Designing a minibinder against a putative acetyltransferase

The surface in question belongs to a putative acetyltransferase from Gammaproteobacteria. It takes in a loop near the start of the chain, a β-strand that turns back into a hairpin, and one face of a neighbouring helix. The binder is an 86-residue miniprotein with strands and a helix of its own.

The target sequence is: MAAETLPWSSNHLASAGLAALEDGQVVGGLAAYALRKFEQERSEIYIYDLAVSVEHRRKGIATSLIQELQTIGADCGAYVIFVQADTGPEDEAAIALYSKLGIRENVLHFDIPVRGRDGCGQ

The binder starts as: RTLLLRFNIPPLLEPGEPIYIRIIDLDTGITYDATVYDLDPDFNADDAEIEIESEEGSEEEKEAVREALRGALRAFAPELQALFFN

The predicted pose of the binder on its target:
Amino acid sequence: MAAETLPWSSNHLASAGLAALEDGQVVGGLAAYALRKFEQERSEIYIYDLAVSVEHRRKGIATSLIQELQTIGADCGAYVIFVQADTGPEDEAAIALYSKLGIRENVLHFDIPVRGRDGCGQ
Amino acid sequence: RTLLLRFNIPPLLEPGEPIYIRIIDLDTGITYDATVYDLDPDFNADDAEIEIESEEGSEEEKEAVREALRGALRAFAPELQALFFN
């Protein structure tokens, strides 16, 4: 008797983690959040972290991780997955991957400090 | 063997609540549902109780998946702690 109503079903997704293992070794991973919007009754998925080990890059692991996230998104009613990339030289591979899989947009990123707590509790 | 692990993380995870992970063996298509118990902010993969269920996987395959998941939890403990417990 399989448990078909697990808490992580499409109606309860708050975040998703994906890991790729090769021969018992973790070779890549992805962490994402579901962001619900009241007025649209749809959700967006934000990729928070995506990494593949250096020795396993260019083998399609990151693509496989994102493709599985696309399946999760379809199952839970998300209509878009978005991700942000840093712009340093070491980020060129990630930018190339995202450009192949999606549509690049120009947006500004701002860090707004938490009041009265800089450095505290970190 | 290439396994894909799917984590469903609620917005606020209380200490002691189980984590549910779907595992997909990308070579065979067999899926497994893992439940990881007794997680806390000092998460320790070696002490984690892991239950594996599958409609298609043999007991030998489930044990291999359990040990692979334990290895993944051990290897990614800092990243997982950041995801699960902020």

Every structure and every effect on binding here is a computed guess, and none is a measurement. Each mutant is compared with the baseline, the best design up to that point. The first baseline is the starting sequence, which has no reliable predicted placement on the target.

How do the binder substitutions Asn8Gln, Arg22Leu, Glu55Arg and Ala68Val affect the thermodynamic favourability of binding? It is predicted to stay about the same. The changes fall in the first strand, the second strand, a loop and the helix, respectively. Neither design settles convincingly on the target, so there are no contacts to compare, and the baseline stays.

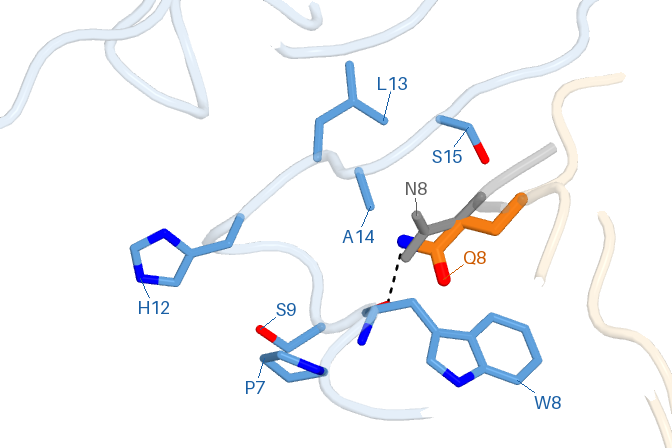
Asn8Gln near target Trp8, His12 and Leu13, with the old side chain in gray, the new one in orange and target residues in blue. These views use one predicted model apiece and draw its polar contacts as dashes; the discussion ignores those that don't recur across predictions.

Does the Phe76Leu mutant outperform the baseline at binding? Yes, it is predicted to. The binder now has a credible pose, in which this helix position lightly brushes target Ala19 and Val26. A smaller, non-aromatic side chain may fit more easily against the hairpin, though so faint a contact explains little. Leu76 is carried forward.

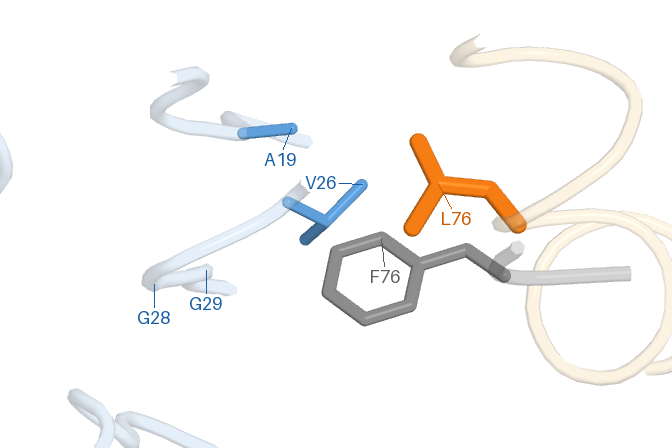
Phe76Leu with target Ala19, Val26, Gly28 and Gly29.

Does a mutant with Leu4Ile, Asn8Leu, Pro11Ala and Leu12Ser hold on to the target more tightly? Seemingly yes, and by a large predicted margin. In the binder's first strand, Ile4 keeps the old leucine's contacts with target Ala20, Leu65 and Glu68. Position 8 moves from target Trp8 to target Leu13 and Ile72, hydrophobic partners that suit a leucine. In the following loop, Ala11 gains a backbone hydrogen bond with target His12, perhaps because the chain is freed from proline's ring, and Ser12 grazes target Trp8.

Elsewhere, binder Thr2 gains a hydrogen bond to target Glu22, while binder Ile9 and Leu26 lose touch with target Gly17 and Ser64, respectively. No one substitution can take the credit, and all four join the baseline.

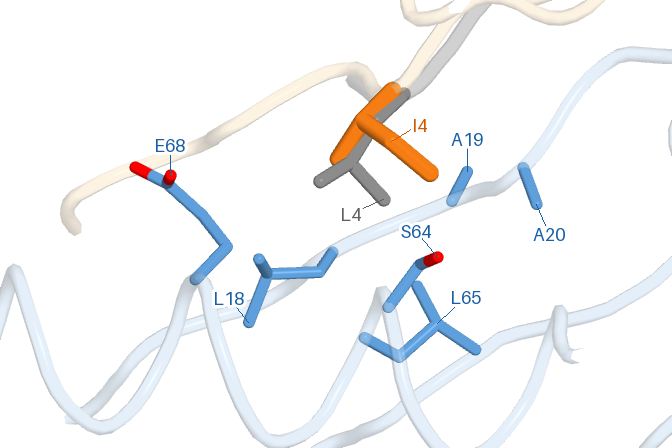
Leu4Ile with target Leu18, Ala20, Leu65 and Glu68.

Hypothetically, would Ser58Thr make the binder worse or better? Neither, according to the prediction. This loop position makes no lasting contact with the target as serine or threonine, so the extra methyl group has nothing to engage. Ser58 stays.

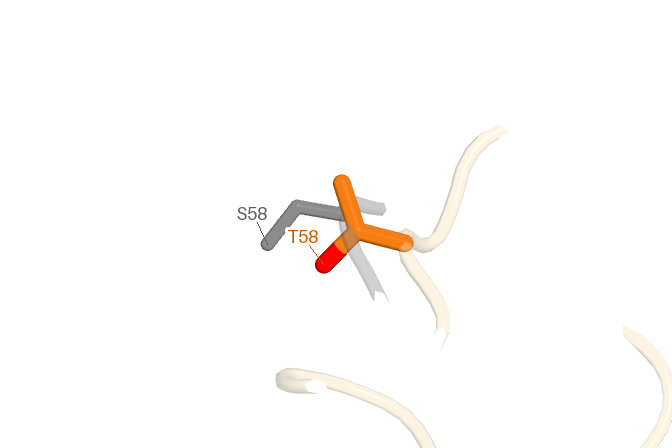
Ser58Thr, with no target residue close enough to be drawn.

Is the Arg1Gln mutant a poorer binder than the baseline? No, it is predicted to be a better one. The binder's first residue hydrogen-bonds to target Asp23 through its backbone both before and after. The arginine forms no salt bridge there, so its charge may be dispensable, but the unchanged contacts do not account for the gain. Gln1 is kept.

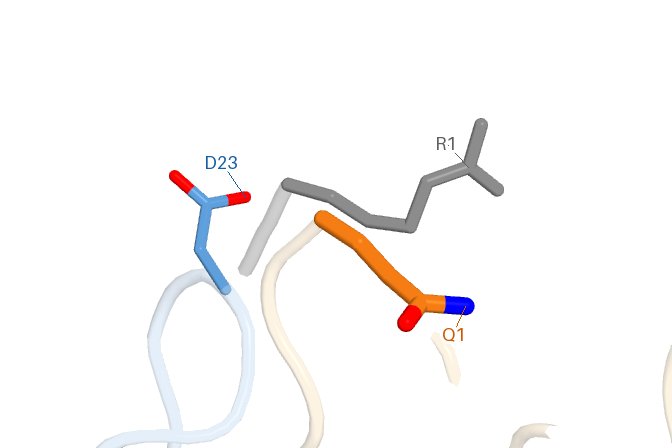
Arg1Gln beside target Asp23.

What happens to the favourability of binding with Gln1Glu, Tyr20Trp, Ile24Leu and Leu76Tyr? It goes down in the prediction, and the binder adopts a different pose. Position 1 gives up its bonds with target Asp23 and only grazes target Ser53 and Val54, while Tyr76 loses the leucine's contact with target Val26. In the binder's second strand, Trp20 reaches beyond target Pro7 to Leu6, Ala16 and Ile72. Position 24 leaves target Glu68 for Ser64 and forms backbone bonds with target Ala19 and Leu21.

The second strand thus claims a stretch of the target that the first strand normally pairs with. Charge repulsion near target Asp23 or an aromatic ring back at binder position 76 could contribute, but the effects cannot be separated. The baseline stays.

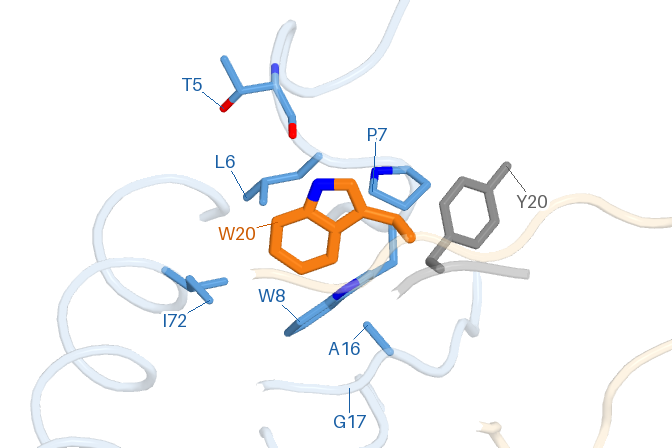
Tyr20Trp with target Leu6, Pro7, Ala16 and Ile72, the old binder laid onto the mutant's pose.

Does the mutant with Leu5Ala, Ile9Ser, Glu59Asp and Gly71Asn outperform the baseline? Yes, its predicted binding is better. Binder Ala5 loses side-chain contact with target Leu21 but keeps the backbone bond with target Ala19. Binder Ser9 trades packing against target Ser15 and Ala16 for backbone bonds with target Ala14 and Ser15, extending the strand pairing. In the binder's helix, position 59 remains out of contact, while Asn71 gains a hydrogen bond to the backbone of target Gly24 in the hairpin turn.

Binder Ile4 also swaps target Ala20 for Ser64, and binder Leu8 nestles against target Leu13 and Ala16. The new hydrogen bonds plausibly outweigh the lost packing, and all four substitutions are carried forward.

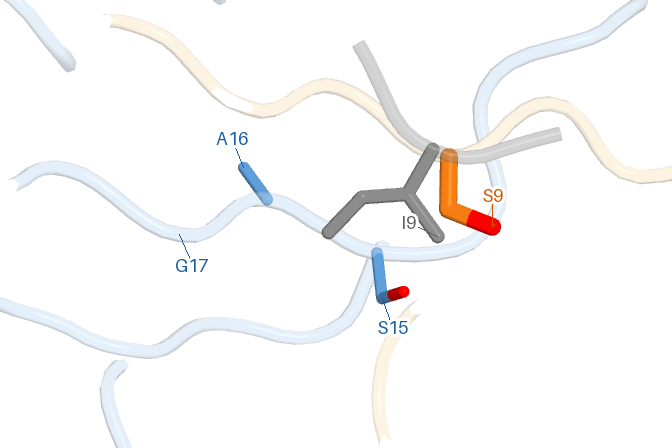
Ile9Ser with target Ser15, Ala16 and Gly17.

Do Ile4Leu, Ser9Lys, Pro10Lys and Ala11Glu tighten the binder's hold? Seemingly not; the predicted grip stays similar. Leu4 adds target Leu18 to its existing helix contacts, and Lys9 keeps both backbone bonds, which need no particular side chain. Lys10 only skims the target around His12, where the proline rested, and Glu11 loses the backbone bond to that histidine. Binder Ala68 also parts from target Gly24. Gains and losses may cancel, and the baseline is unchanged.

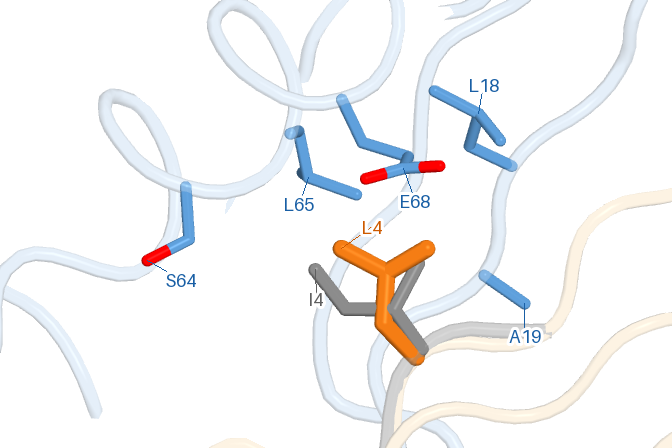
Ile4Leu with target Leu18, Ser64, Leu65 and Glu68.

Would Ser58Thr, tried on the current baseline, make binding worse or better? Again it is predicted to do neither. The position still has no steady partner on the target. Binder Pro10 and Ala68 slip away from target His12 and Gly24, respectively, at no evident cost, which suggests those contacts are minor. Serine is retained.

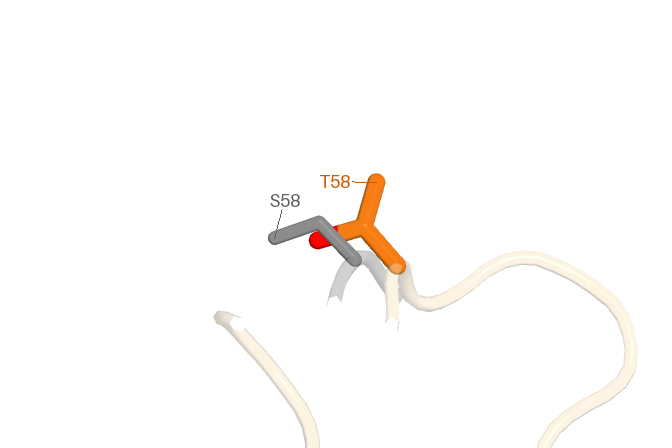
Ser58Thr, again with no target residue near enough to show.

Is the Arg6Lys mutant a poorer binder? No, it is predicted to bind better. Both side chains reach from the binder's first strand to form a salt bridge with target Glu68, and both lie against target Leu18 and Ile72. Lysine keeps this mix of hydrocarbon stem and positive tip while no longer pressing against the glutamate. Its slimmer end may let the neighbours settle, since binder Ile4 now meets target Leu18 and binder Arg22 meets target Trp8. Lys6 joins the baseline.

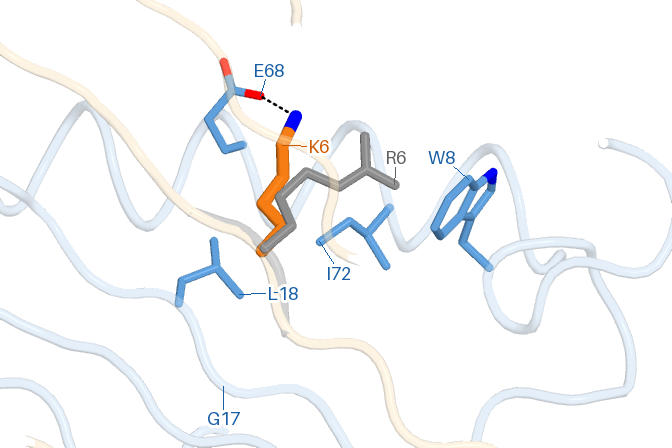
Arg6Lys with target Leu18, Glu68 and Ile72.

How does Pro10Gln affect the favourability of binding? It is essentially unaffected in the prediction. At the end of the binder's first strand, glutamine keeps the proline's contact with target Pro7 and adds target His12. The position appears tolerant, and Pro10 stays.

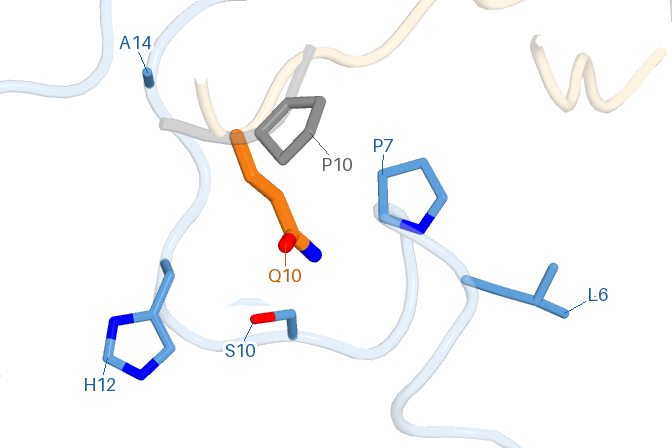
Pro10Gln with target Pro7 and His12.

Does the mutant with Leu8Ile, Ala68Gly, Ala75Val and Leu76Val outperform the baseline? No, it is predicted to underperform. Binder Leu8 touches target Trp8, Leu13, Ala16 and Ile72, whereas isoleucine, which branches closer to the backbone, keeps only Ile72. In the binder's helix, Gly68 weakens the contact with target Gly24, and the shorter Val76 loses target Val26, although Val75 now rests against it.

Binder Ile4 trades target Ser64 for Ala20, binder Leu83 picks up target Tyr33, and binder Pro10 and Tyr20 lose target Pro7 and Leu6, respectively. Poorer hydrophobic packing is a likely cause, but no single substitution can be blamed. None is kept.

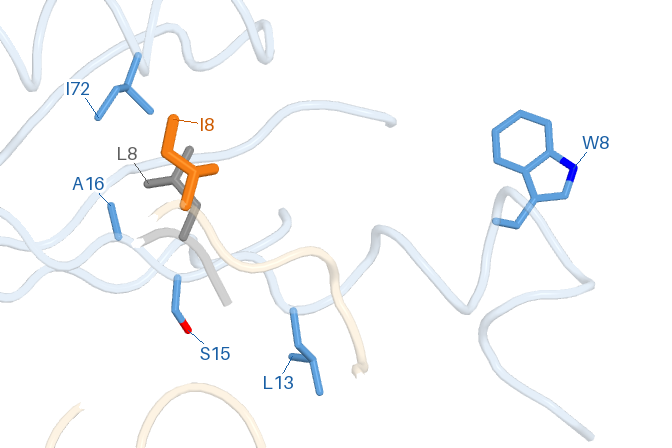
Leu8Ile with target Trp8, Leu13, Ala16 and Ile72.

Does the Leu3Val mutant hold on more tightly? Seemingly not; its predicted grip loosens sharply. Binder Leu3 both lies against target Leu21 and pairs with its backbone. With valine, the binder takes a different pose and this position merely grazes target Ala51. Valine generally suits strands, so the trouble is probably its shorter reach. Leu3 stays.

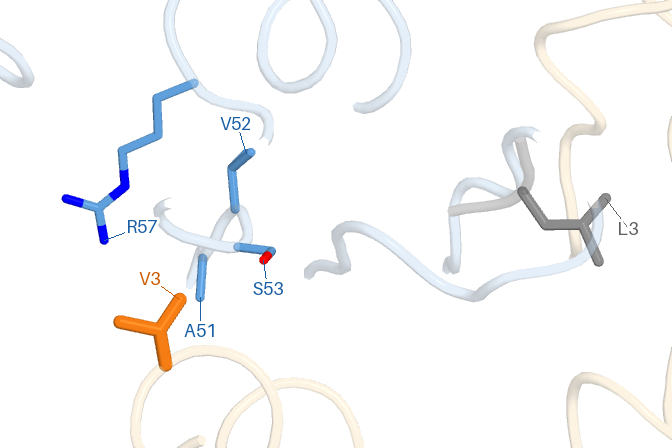
Leu3Val with target Ala51, Val52, Ser53 and Arg57, the old binder laid onto the mutant's pose.

Hypothetically, would Asn71Gly make the binder worse or better? Much worse, by the prediction. The hydrogen bond to the backbone of target Gly24 disappears and the pose changes. Glycine has no side chain to offer and also tends to loosen helices. Earlier baselines docked with glycine here, so the reliance on asparagine seems to depend on the substitutions made with it or since. Asn71 is retained.

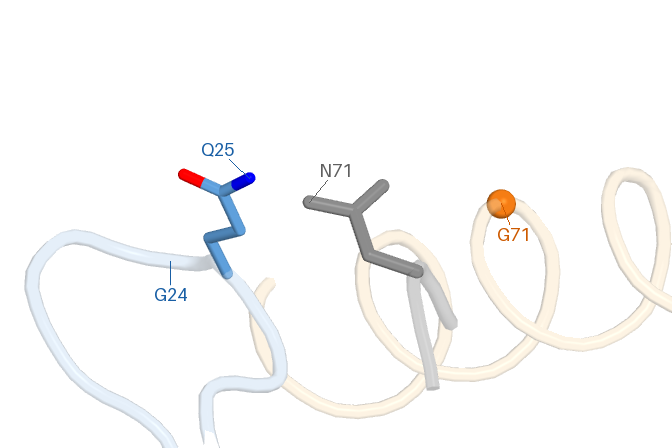
Asn71Gly with target Gly24 and Gln25.

Is the Asp33Ser mutant a poorer binder than the baseline? No, it is predicted to be about equivalent. Asp33, in the binder's third strand, only brushes target Trp8, and serine loses that touch. Binder Tyr20 also lets go of the tryptophan, so neither contact appears essential. The baseline stays.

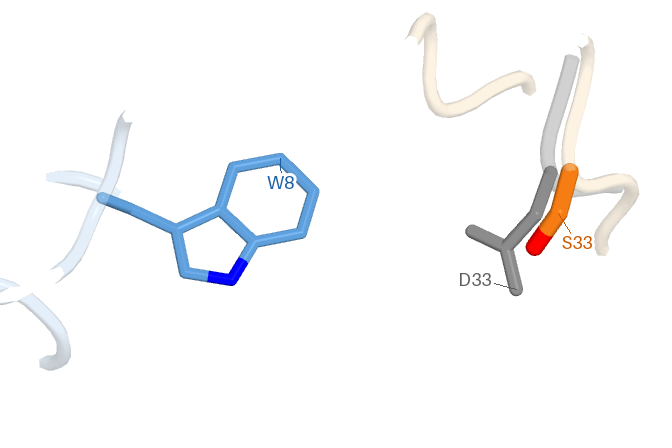
Asp33Ser near target Trp8.

What does Phe7Asn do to the favourability of binding? It goes down steeply in the prediction. Binder Phe7 pairs with the backbone of target Gly17 and lies over it, where the glycine's lack of a side chain leaves room for a ring. The small, polar asparagine probably cannot cover that patch. The pose changes, leaving Asn7 with just a glancing contact at target Ser15, and Phe7 is kept.

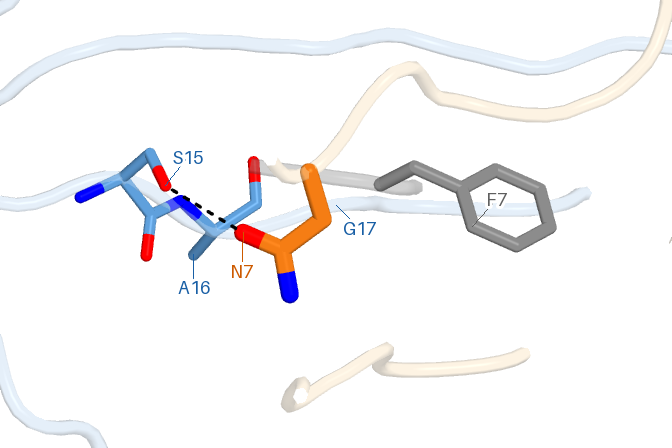
Phe7Asn with target Ser15, Ala16 and Gly17, the old binder laid onto the mutant's pose.

The best design overall is the baseline reached with Arg6Lys. It has a confidently modelled interface and is predicted to bind far better than the start. It carries Arg1Gln, Leu4Ile, Leu5Ala, Arg6Lys, Asn8Leu, Ile9Ser, Pro11Ala, Leu12Ser, Glu59Asp, Gly71Asn and Phe76Leu.

Its sequence is: QTLIAKFLSPASLEPGEPIYIRIIDLDTGITYDATVYDLDPDFNADDAEIEIESEEGSDEEKEAVREALRNALRALAPELQALFFN

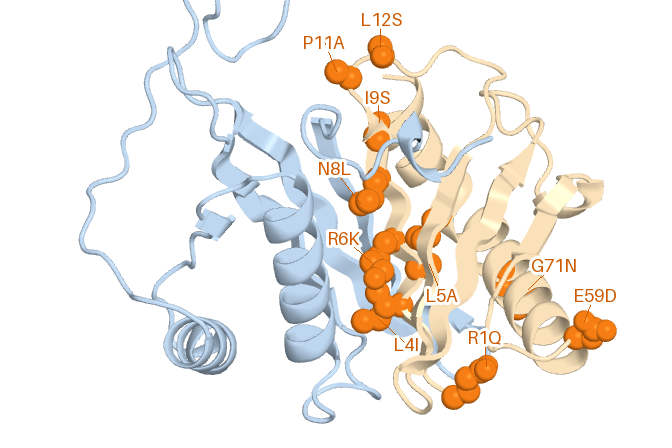
The final complex, with the target in pale blue, the binder in pale orange and side chains that differ from the start as orange spheres.

For this target, the predictions favor a binder that lays an antiparallel strand along target His12 to Asp23, held by backbone bonds from binder positions 1, 3, 5, 7, 9 and 11. Small side chains suffice at 5, 9 and 11, but position 3 prefers leucine against target Leu21, and position 7 prefers phenylalanine over target Gly17. On the strand's other face, the favored residues are isoleucine or leucine at 4 against the target's helix, lysine at 6 for target Glu68, and leucine at 8 among target Trp8, Leu13, Ala16 and Ile72. Glutamine is preferred to arginine at position 1.

From the binder's helix, the predictions favor asparagine at 71 to bond with target Gly24 and leucine at 76 beside target Val26, while the swaps tried at binder positions 10, 33 and 58 matter little. The clearest things to avoid are valine at 3, asparagine at 7 and glycine at 71, each of which alone upsets the modelled pose. Aromatic residues at 76 also look unfavorable, as do valine there and isoleucine at 8, though only phenylalanine is tested apart from other changes.